The binder covers a largely hydrophobic, helical surface, edged with charged side chains, on a DUF2732 domain-containing protein from Enterobacteriaceae. The target sequence shown may be just one domain of that protein.

Target: MRKTAIHSPARSGDEVTLLLAEARNNERLRCAGAVSARLDTLASFIASQRLDWSDAAELLRQEATHIDNQALELH

Starting design, an 89-residue minibinder: MKELLIKFNRAFKKAAKAAEKGDEKKKDRIIRRATRNISKEMKEDVKKASPKEKEVYEALAKVIVLAWGAVDEDLAKLAEKLLDRAINN

Predicted complex (target, then binder):
């Protein structure tokens, strides 16, 4: 398929619009997966380390910063 | 506080999985139910909290709102309002 853009696909703008929407949704889902994995690690760490309140607050603030930075990459 | 984070993480995984499957109704229900339950528990915890302990709940609420934003920005704003009331009222 050397003429990939011509192989049936680019027949309508609706098809292109759907592909772009799917790509955006997939990127959002990848970000959600990354957040979930980090929360698993954070929950396990807090449970195992017996952190005091100050340390726990700082770790949670750091996690909020990470998620916020990821949100900048979603647009 | 550890219990609230664990409870949130379980709900977050379920909501993200529902979103991945395109089940928007299930995603919406999970987020709303989890946020109401966590908000209710947080409000009770904050009533007894010292200023240091309250800071932990504020940081946790920020994490929850931002994490929901990765799944559903509109519902994350709702969660922000509910969690803010729980901490400050």

The binder's helix 1 lies along the target from L29 to A47, passing V35, L39 and the acidic D40. Its helix 3 mainly follows the stretch from target W53 to I67, which includes L60 and the basic R61. All structures and binding changes here come from a computer model, and none is measured in the lab. Each variant edits the template, meaning the best binder design so far, and is judged against it.

## Variant 1: position 52

The edit is K to I at position 52, in helix 3, where the lysine only grazes target W53. It is predicted to be harmless but no help, and the template is unchanged. The isoleucine rests against target W53 and S54, and binder V56 picks up target A56. Extra contact at this end of the site evidently need not improve the design.

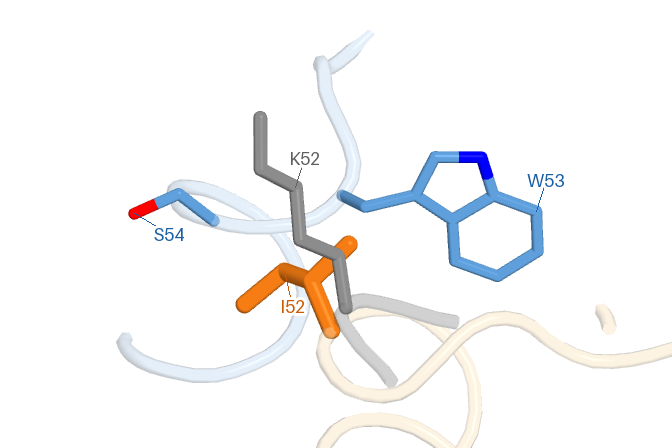
K to I at position 52, with the old side chain in gray, the new one in orange, and target W53 and S54 in blue. Dashes in these pictures mark polar contacts in a single prediction; a bond that most other predictions lack is treated as absent in the text.

## Variant 2: position 55

E to D at position 55 shortens a helix 3 side chain that forms a salt bridge with target R61. Predicted binding is much stronger, and this variant becomes the template. The aspartate keeps the bridge, while binder A59 now meets target R61 and binder N9 gains a hydrogen bond to the backbone of target S36. With one less methylene, aspartate may hold the same charge pair with less freedom of movement and let the helices sit closer.

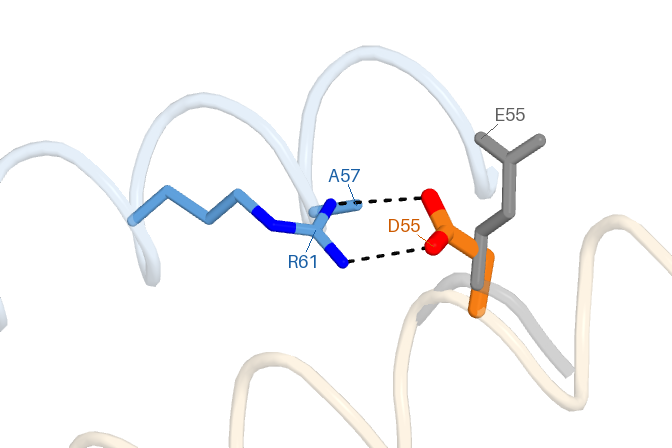
E to D at position 55, beside target A57 and R61.

## Variant 3: position 20

E to D at position 20 makes the same shortening in helix 1, where the glutamate leans on target L29. The variant underperforms in silico and is set aside. The aspartate still touches L29, but the backbones of binder A70 and V71 lose their hydrogen bonds to target R28. The shorter side chain may shift how this end of the binder settles, so one substitution can have opposite effects in different surroundings.

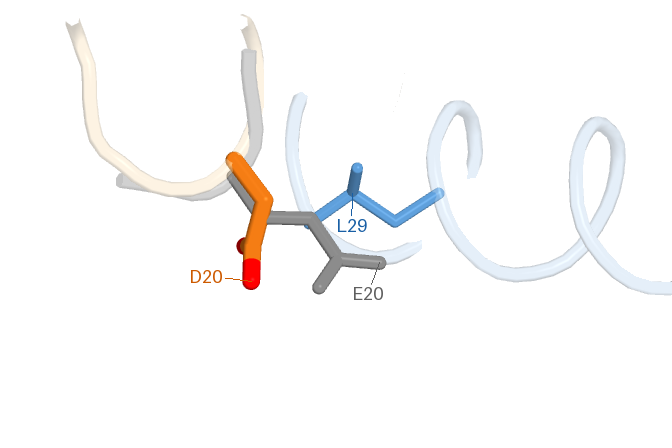
E to D at position 20, next to target L29.

## Variant 4: position 67

A to L at position 67 enlarges a helix 3 residue that only brushes target V35 and I67. By the model, this variant is far less likely to bind, and the alanine stays. No reliable placement of the binder emerges, so new contacts cannot be read. The likely problem is crowding: an alanine with little contact does not necessarily have room beside it for a leucine.

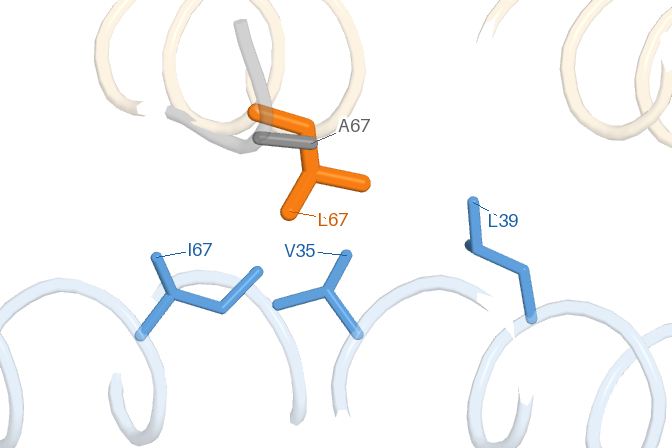
A to L at position 67, with target V35, L39 and I67.

## Variant 5: position 9

The edit is N to W at position 9, in helix 1. The asparagine hydrogen-bonds to target D40 and to both the side chain and backbone of target S36, and it lies against target L39. The change is predicted to be very harmful and is dropped. The model cannot position this binder with confidence. The bulky indole ring plausibly does not fit where the two helices run close together.

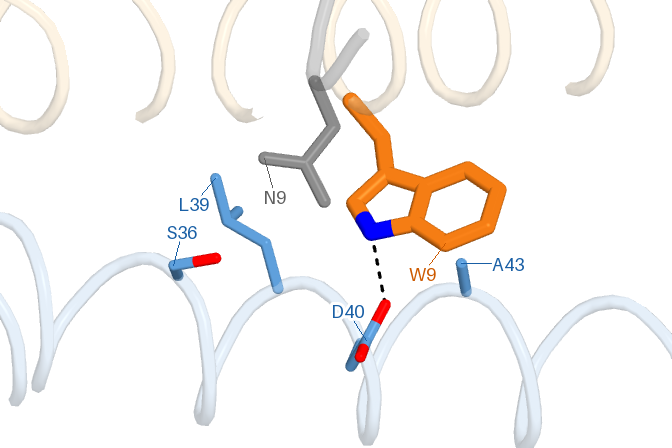
N to W at position 9, among target S36, L39, D40 and A43.

## Variant 6: position 63

V to L at position 63 lengthens a central helix 3 residue that contacts target L39, L60, E63 and A64. Predicted binding is about the same, so the template keeps valine. The leucine retains these partners except target L60, and binder L66 trades target I67 for D68. Helix 1 also gains and loses contacts, which suggests that the interface absorbs the extra carbon through adjustments that cancel out.

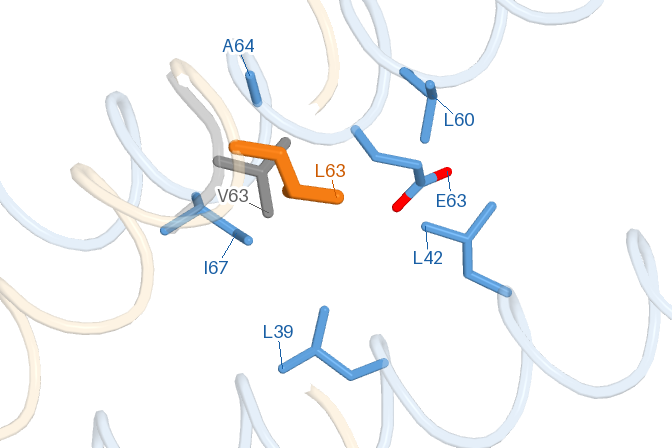
V to L at position 63, with target L39, L60, E63 and A64.

## Variant 7: position 9

N to Y at position 9 replaces the asparagine that touches target S36, L39 and D40 with an aromatic residue bearing a hydroxyl. The variant underperforms by a wide margin in silico, and the asparagine remains. No dependable bound arrangement is found. Tyrosine can form hydrogen bonds, so its large, rigid ring is the more probable obstacle, as with tryptophan.

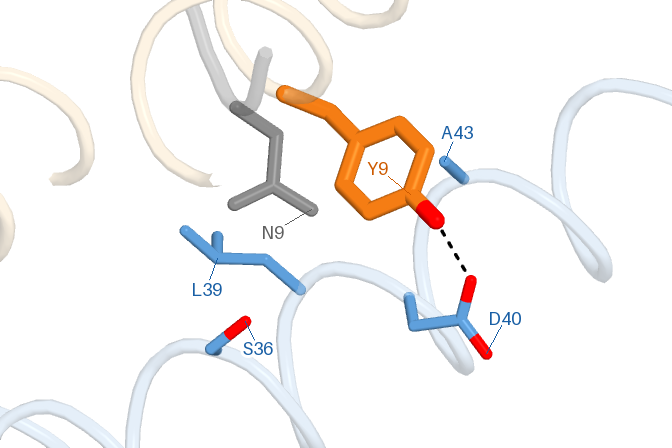
N to Y at position 9, near target S36, L39, D40 and A43.

## Variant 8: position 55

D to N at position 55 keeps the size of the residue paired with target R61 but removes its charge. Predicted binding is weaker, and the template retains aspartate. The asparagine hydrogen-bonds to R61 through side chain and backbone, but the salt bridge is gone, as is the backbone bond from binder A70 to target R28. Taken with the glutamate comparison, this suggests that the position needs both short reach and negative charge.

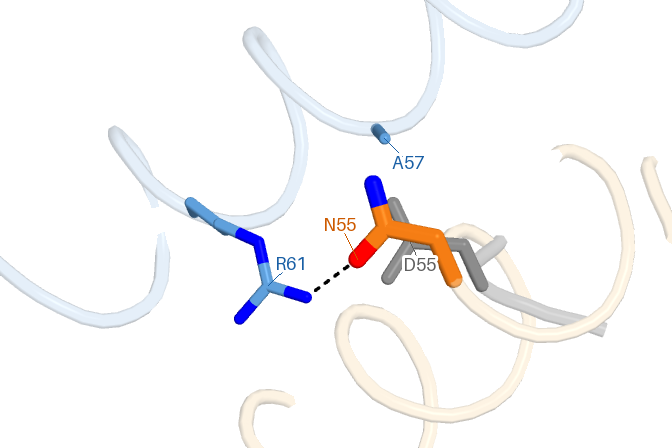
D to N at position 55, with target A57 and R61.

## Variant 9: positions 1 and 56

This variant combines M to I at position 1 with V to I at position 56. The methionine, at the binder's N terminus, touches target L60, and the helix 3 valine sits against target W53 and A57. The pair is predicted to be very harmful, and neither edit is kept. The modelled complex is too uncertain to give contacts. Losing methionine's flexible reach or adding bulk near target W53 could be responsible, but the effects cannot be separated.

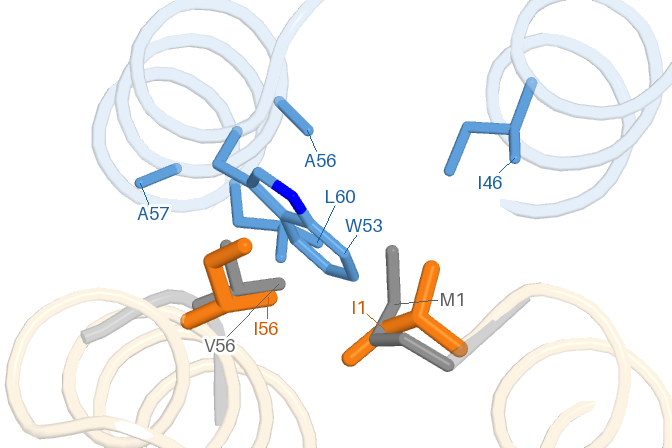
M to I at position 1 and V to I at position 56, with target W53, A57 and L60.

## Variant 10: position 12

F to V at position 12 removes a helix 1 ring that spreads over target A32, V35 and S36. Predicted binding is far weaker, so the phenylalanine stays. The model finds no convincing way to seat the binder. Valine is probably too short to cover this patch of small target side chains, leaving a gap in the hydrophobic contact.

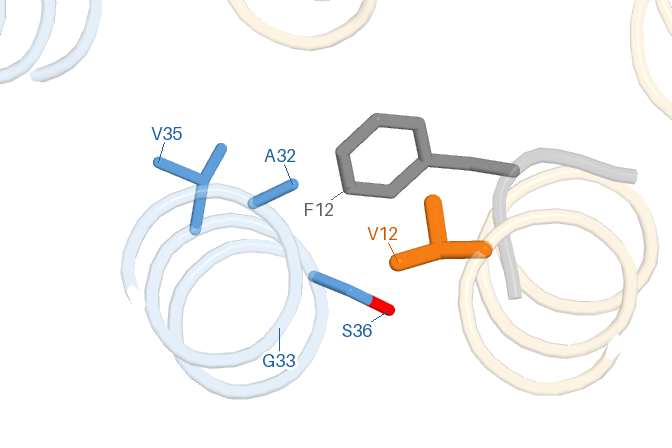
F to V at position 12, opposite target A32, G33, V35 and S36.

## Variant 11: position 2

The edit is K to L at position 2, at the start of helix 1, where the lysine contacts target A47. The variant greatly outperforms the template in silico and takes its place. The leucine reaches target A43 and I46 as well as A47, although binder L5 leaves target L42 and binder V71 loses its backbone bond to target R28. This nonpolar patch likely suits a hydrocarbon side chain better than a charged one, which is costly to shield from water.

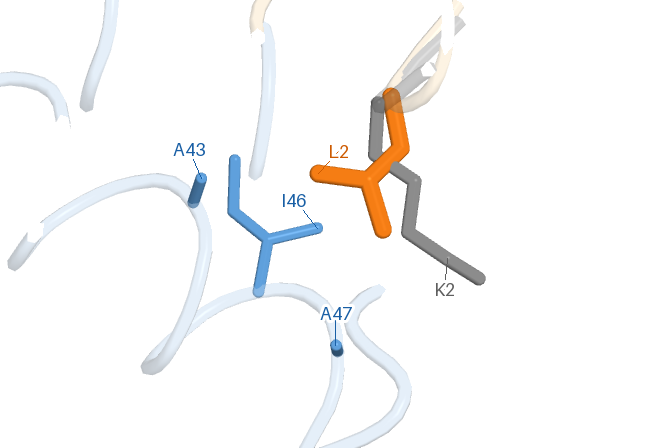
K to L at position 2, beside target A43, I46 and A47.

## Variant 12: positions 56 and 70

V to A at position 56 comes with A to L at position 70, both in helix 3. The valine contacts target W53 and A57, and the alanine contacts target A32. The variant is more likely to bind, by the model, and both edits enter the template.

Binder L70 now spans target R28, C31, A32, V35 and I67. Binder A56 keeps only target W53, which binder Y57 also meets, and binder D55 adds a backbone hydrogen bond to target R61. The leucine may fill a hollow between the target's helices, and the alanine may ease the fit near W53, but neither edit can be credited alone.

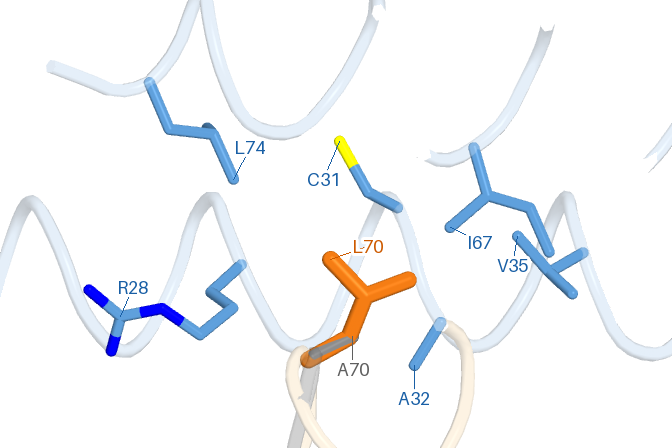
A to L at position 70, with target R28, C31, A32, V35 and I67.

## Variant 13: positions 2 and 71

L to I at position 2 is paired with V to L at position 71. The original leucine covers target A43, I46 and A47, while the helix 3 valine scarcely reaches target R28 and A32. Together the edits are predicted to be harmless, without benefit, and neither is adopted. Binder I2 keeps target I46 and A47 but not A43, and binder L71 only skims target L29 and A32. Position 2 stays hydrophobic and position 71 stays peripheral, which may explain the tie.

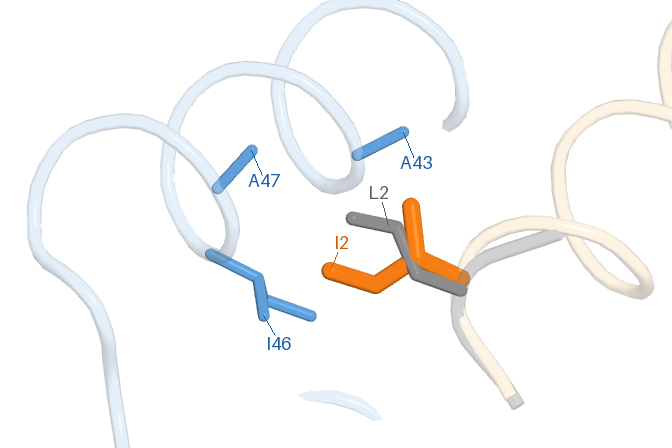
L to I at position 2, near target A43, I46 and A47.

## Variant 14: positions 9 and 71

The edits are N to Q at position 9 and V to I at position 71. The asparagine bonds to target S36 and D40 and touches L39, while the valine lies at the fringe of target R28 and A32. The variant performs on a par with the template in silico and is not carried forward. Glutamine still bonds to S36 and rests on L39 and D40, while the isoleucine remains marginal. Binder K13 loses its salt bridge to target D40. A slightly longer, flexible residue seems to fit at position 9.

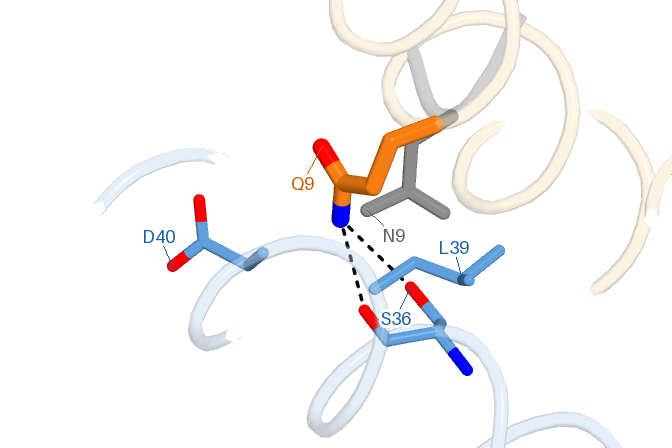
N to Q at position 9, with target S36, L39 and D40.

## Variant 15: position 9

N to I at position 9 takes away the amide that bonds to target S36 and D40. Predicted binding is essentially unchanged, and the template stands. The isoleucine lies against target L39 and D40, and binder E73 gains a salt bridge to target R28. The hydrogen bonds thus appear replaceable, which supports bulk as the trouble with the aromatic residues here.

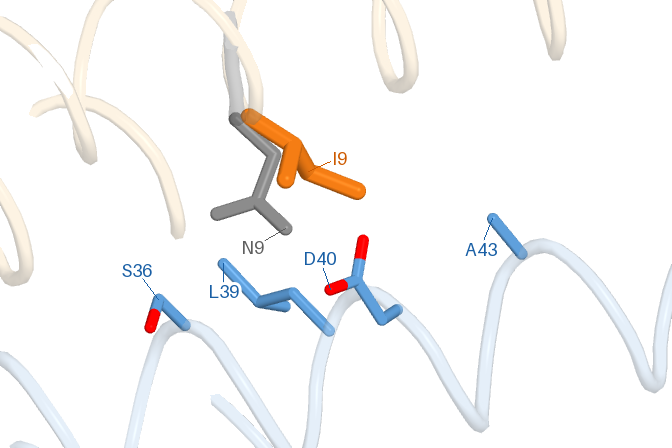
N to I at position 9, alongside target S36, L39, D40 and A43.

## Variant 16: position 58

E to K at position 58 reverses the charge of a helix 3 residue in glancing contact with target R61. By the model, the variant is about as likely to bind, and glutamate is retained. The lysine has no consistent target partner, and R61 loses its contact with binder A59 and its bond to the backbone of binder D55. Position 58 is probably too exposed for its charge to matter much.

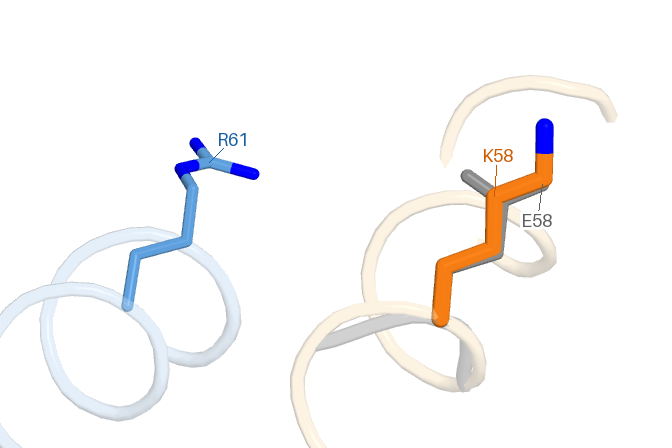
E to K at position 58, with target R61.

## Variant 17: position 20

E to Q at position 20 neutralizes the side chain resting on target L29 while preserving its length. The edit is predicted to be harmless, with no gain, and is not kept. Glutamine maintains the L29 contact, though binder D55 loses its backbone bond to target R61. Set beside the aspartate result on an earlier template, this suggests that length matters more than charge here.

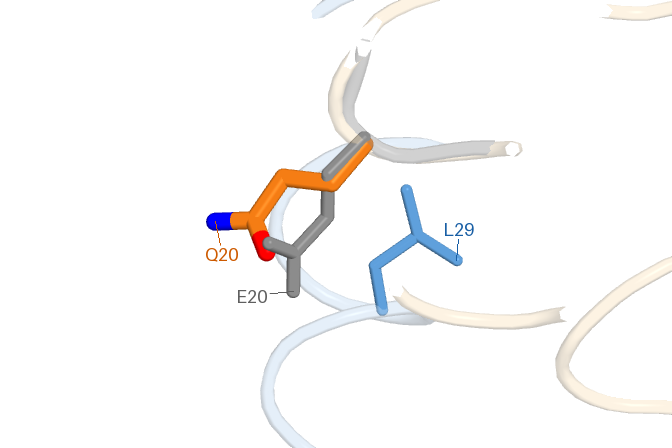
E to Q at position 20, beside target L29.

## Variant 18: position 70

L to I at position 70 moves the branch point of the side chain that contacts target R28, C31, A32, V35 and I67. Predicted binding holds level, and leucine stays. The isoleucine meets the same residues, while binder A19 slips off target L29. This hollow appears to accept either shape of a hydrophobic residue of this size.

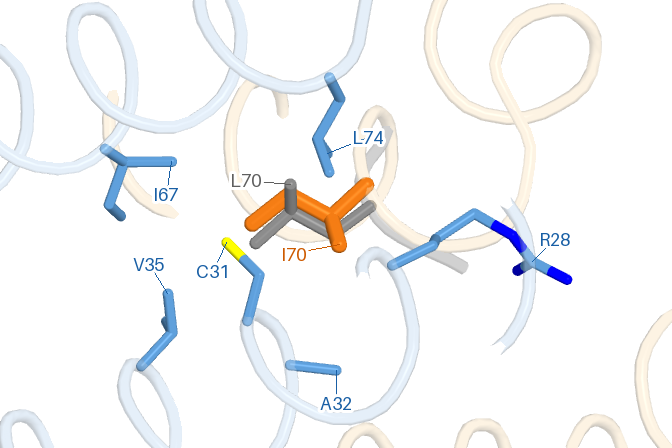
L to I at position 70, among target R28, C31, A32, V35 and I67.

## The resulting design

The best design overall is variant 12, which has a confidently modelled interface and far stronger predicted binding than the start. It carries K to L at position 2, E to D at position 55, V to A at position 56 and A to L at position 70.

Final sequence: MLELLIKFNRAFKKAAKAAEKGDEKKKDRIIRRATRNISKEMKEDVKKASPKEKDAYEALAKVIVLAWGLVDEDLAKLAEKLLDRAINN

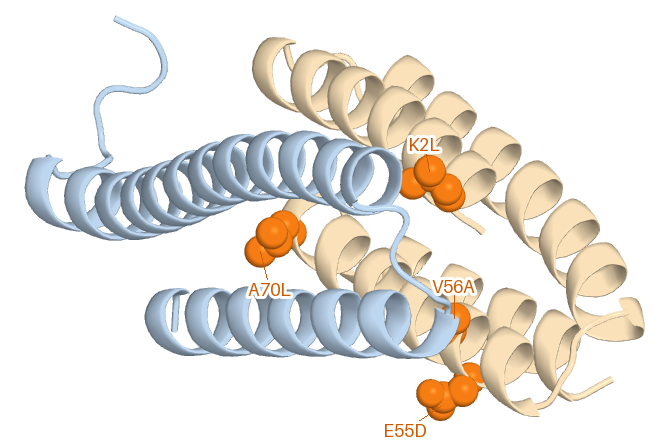
The whole final complex, with the target in pale blue, the binder in pale orange and side chains that differ from the start as orange spheres.

## What this target wants

The predictions favor a binder that lays hydrophobic side chains along two helices and places a short acid against target R61. That acid is best supplied by aspartate at position 55, ahead of both glutamate and asparagine. On helix 1, they favor leucine, or perhaps isoleucine, at position 2 for the patch around target I46, and phenylalanine at position 12 over target A32 and V35. On helix 3, they favor leucine or isoleucine at position 70 together with alanine at position 56, and accept valine or leucine at position 63.

In the model, position 9 takes a medium-sized residue, polar or not, and position 20 suits the reach of glutamate or glutamine. The edits tried at positions 52, 58 and 71 make little difference. The predictions argue against large aromatics at position 9, leucine in place of the small residue at position 67, shorter side chains at positions 12 and 20, and isoleucines at positions 1 and 56 together.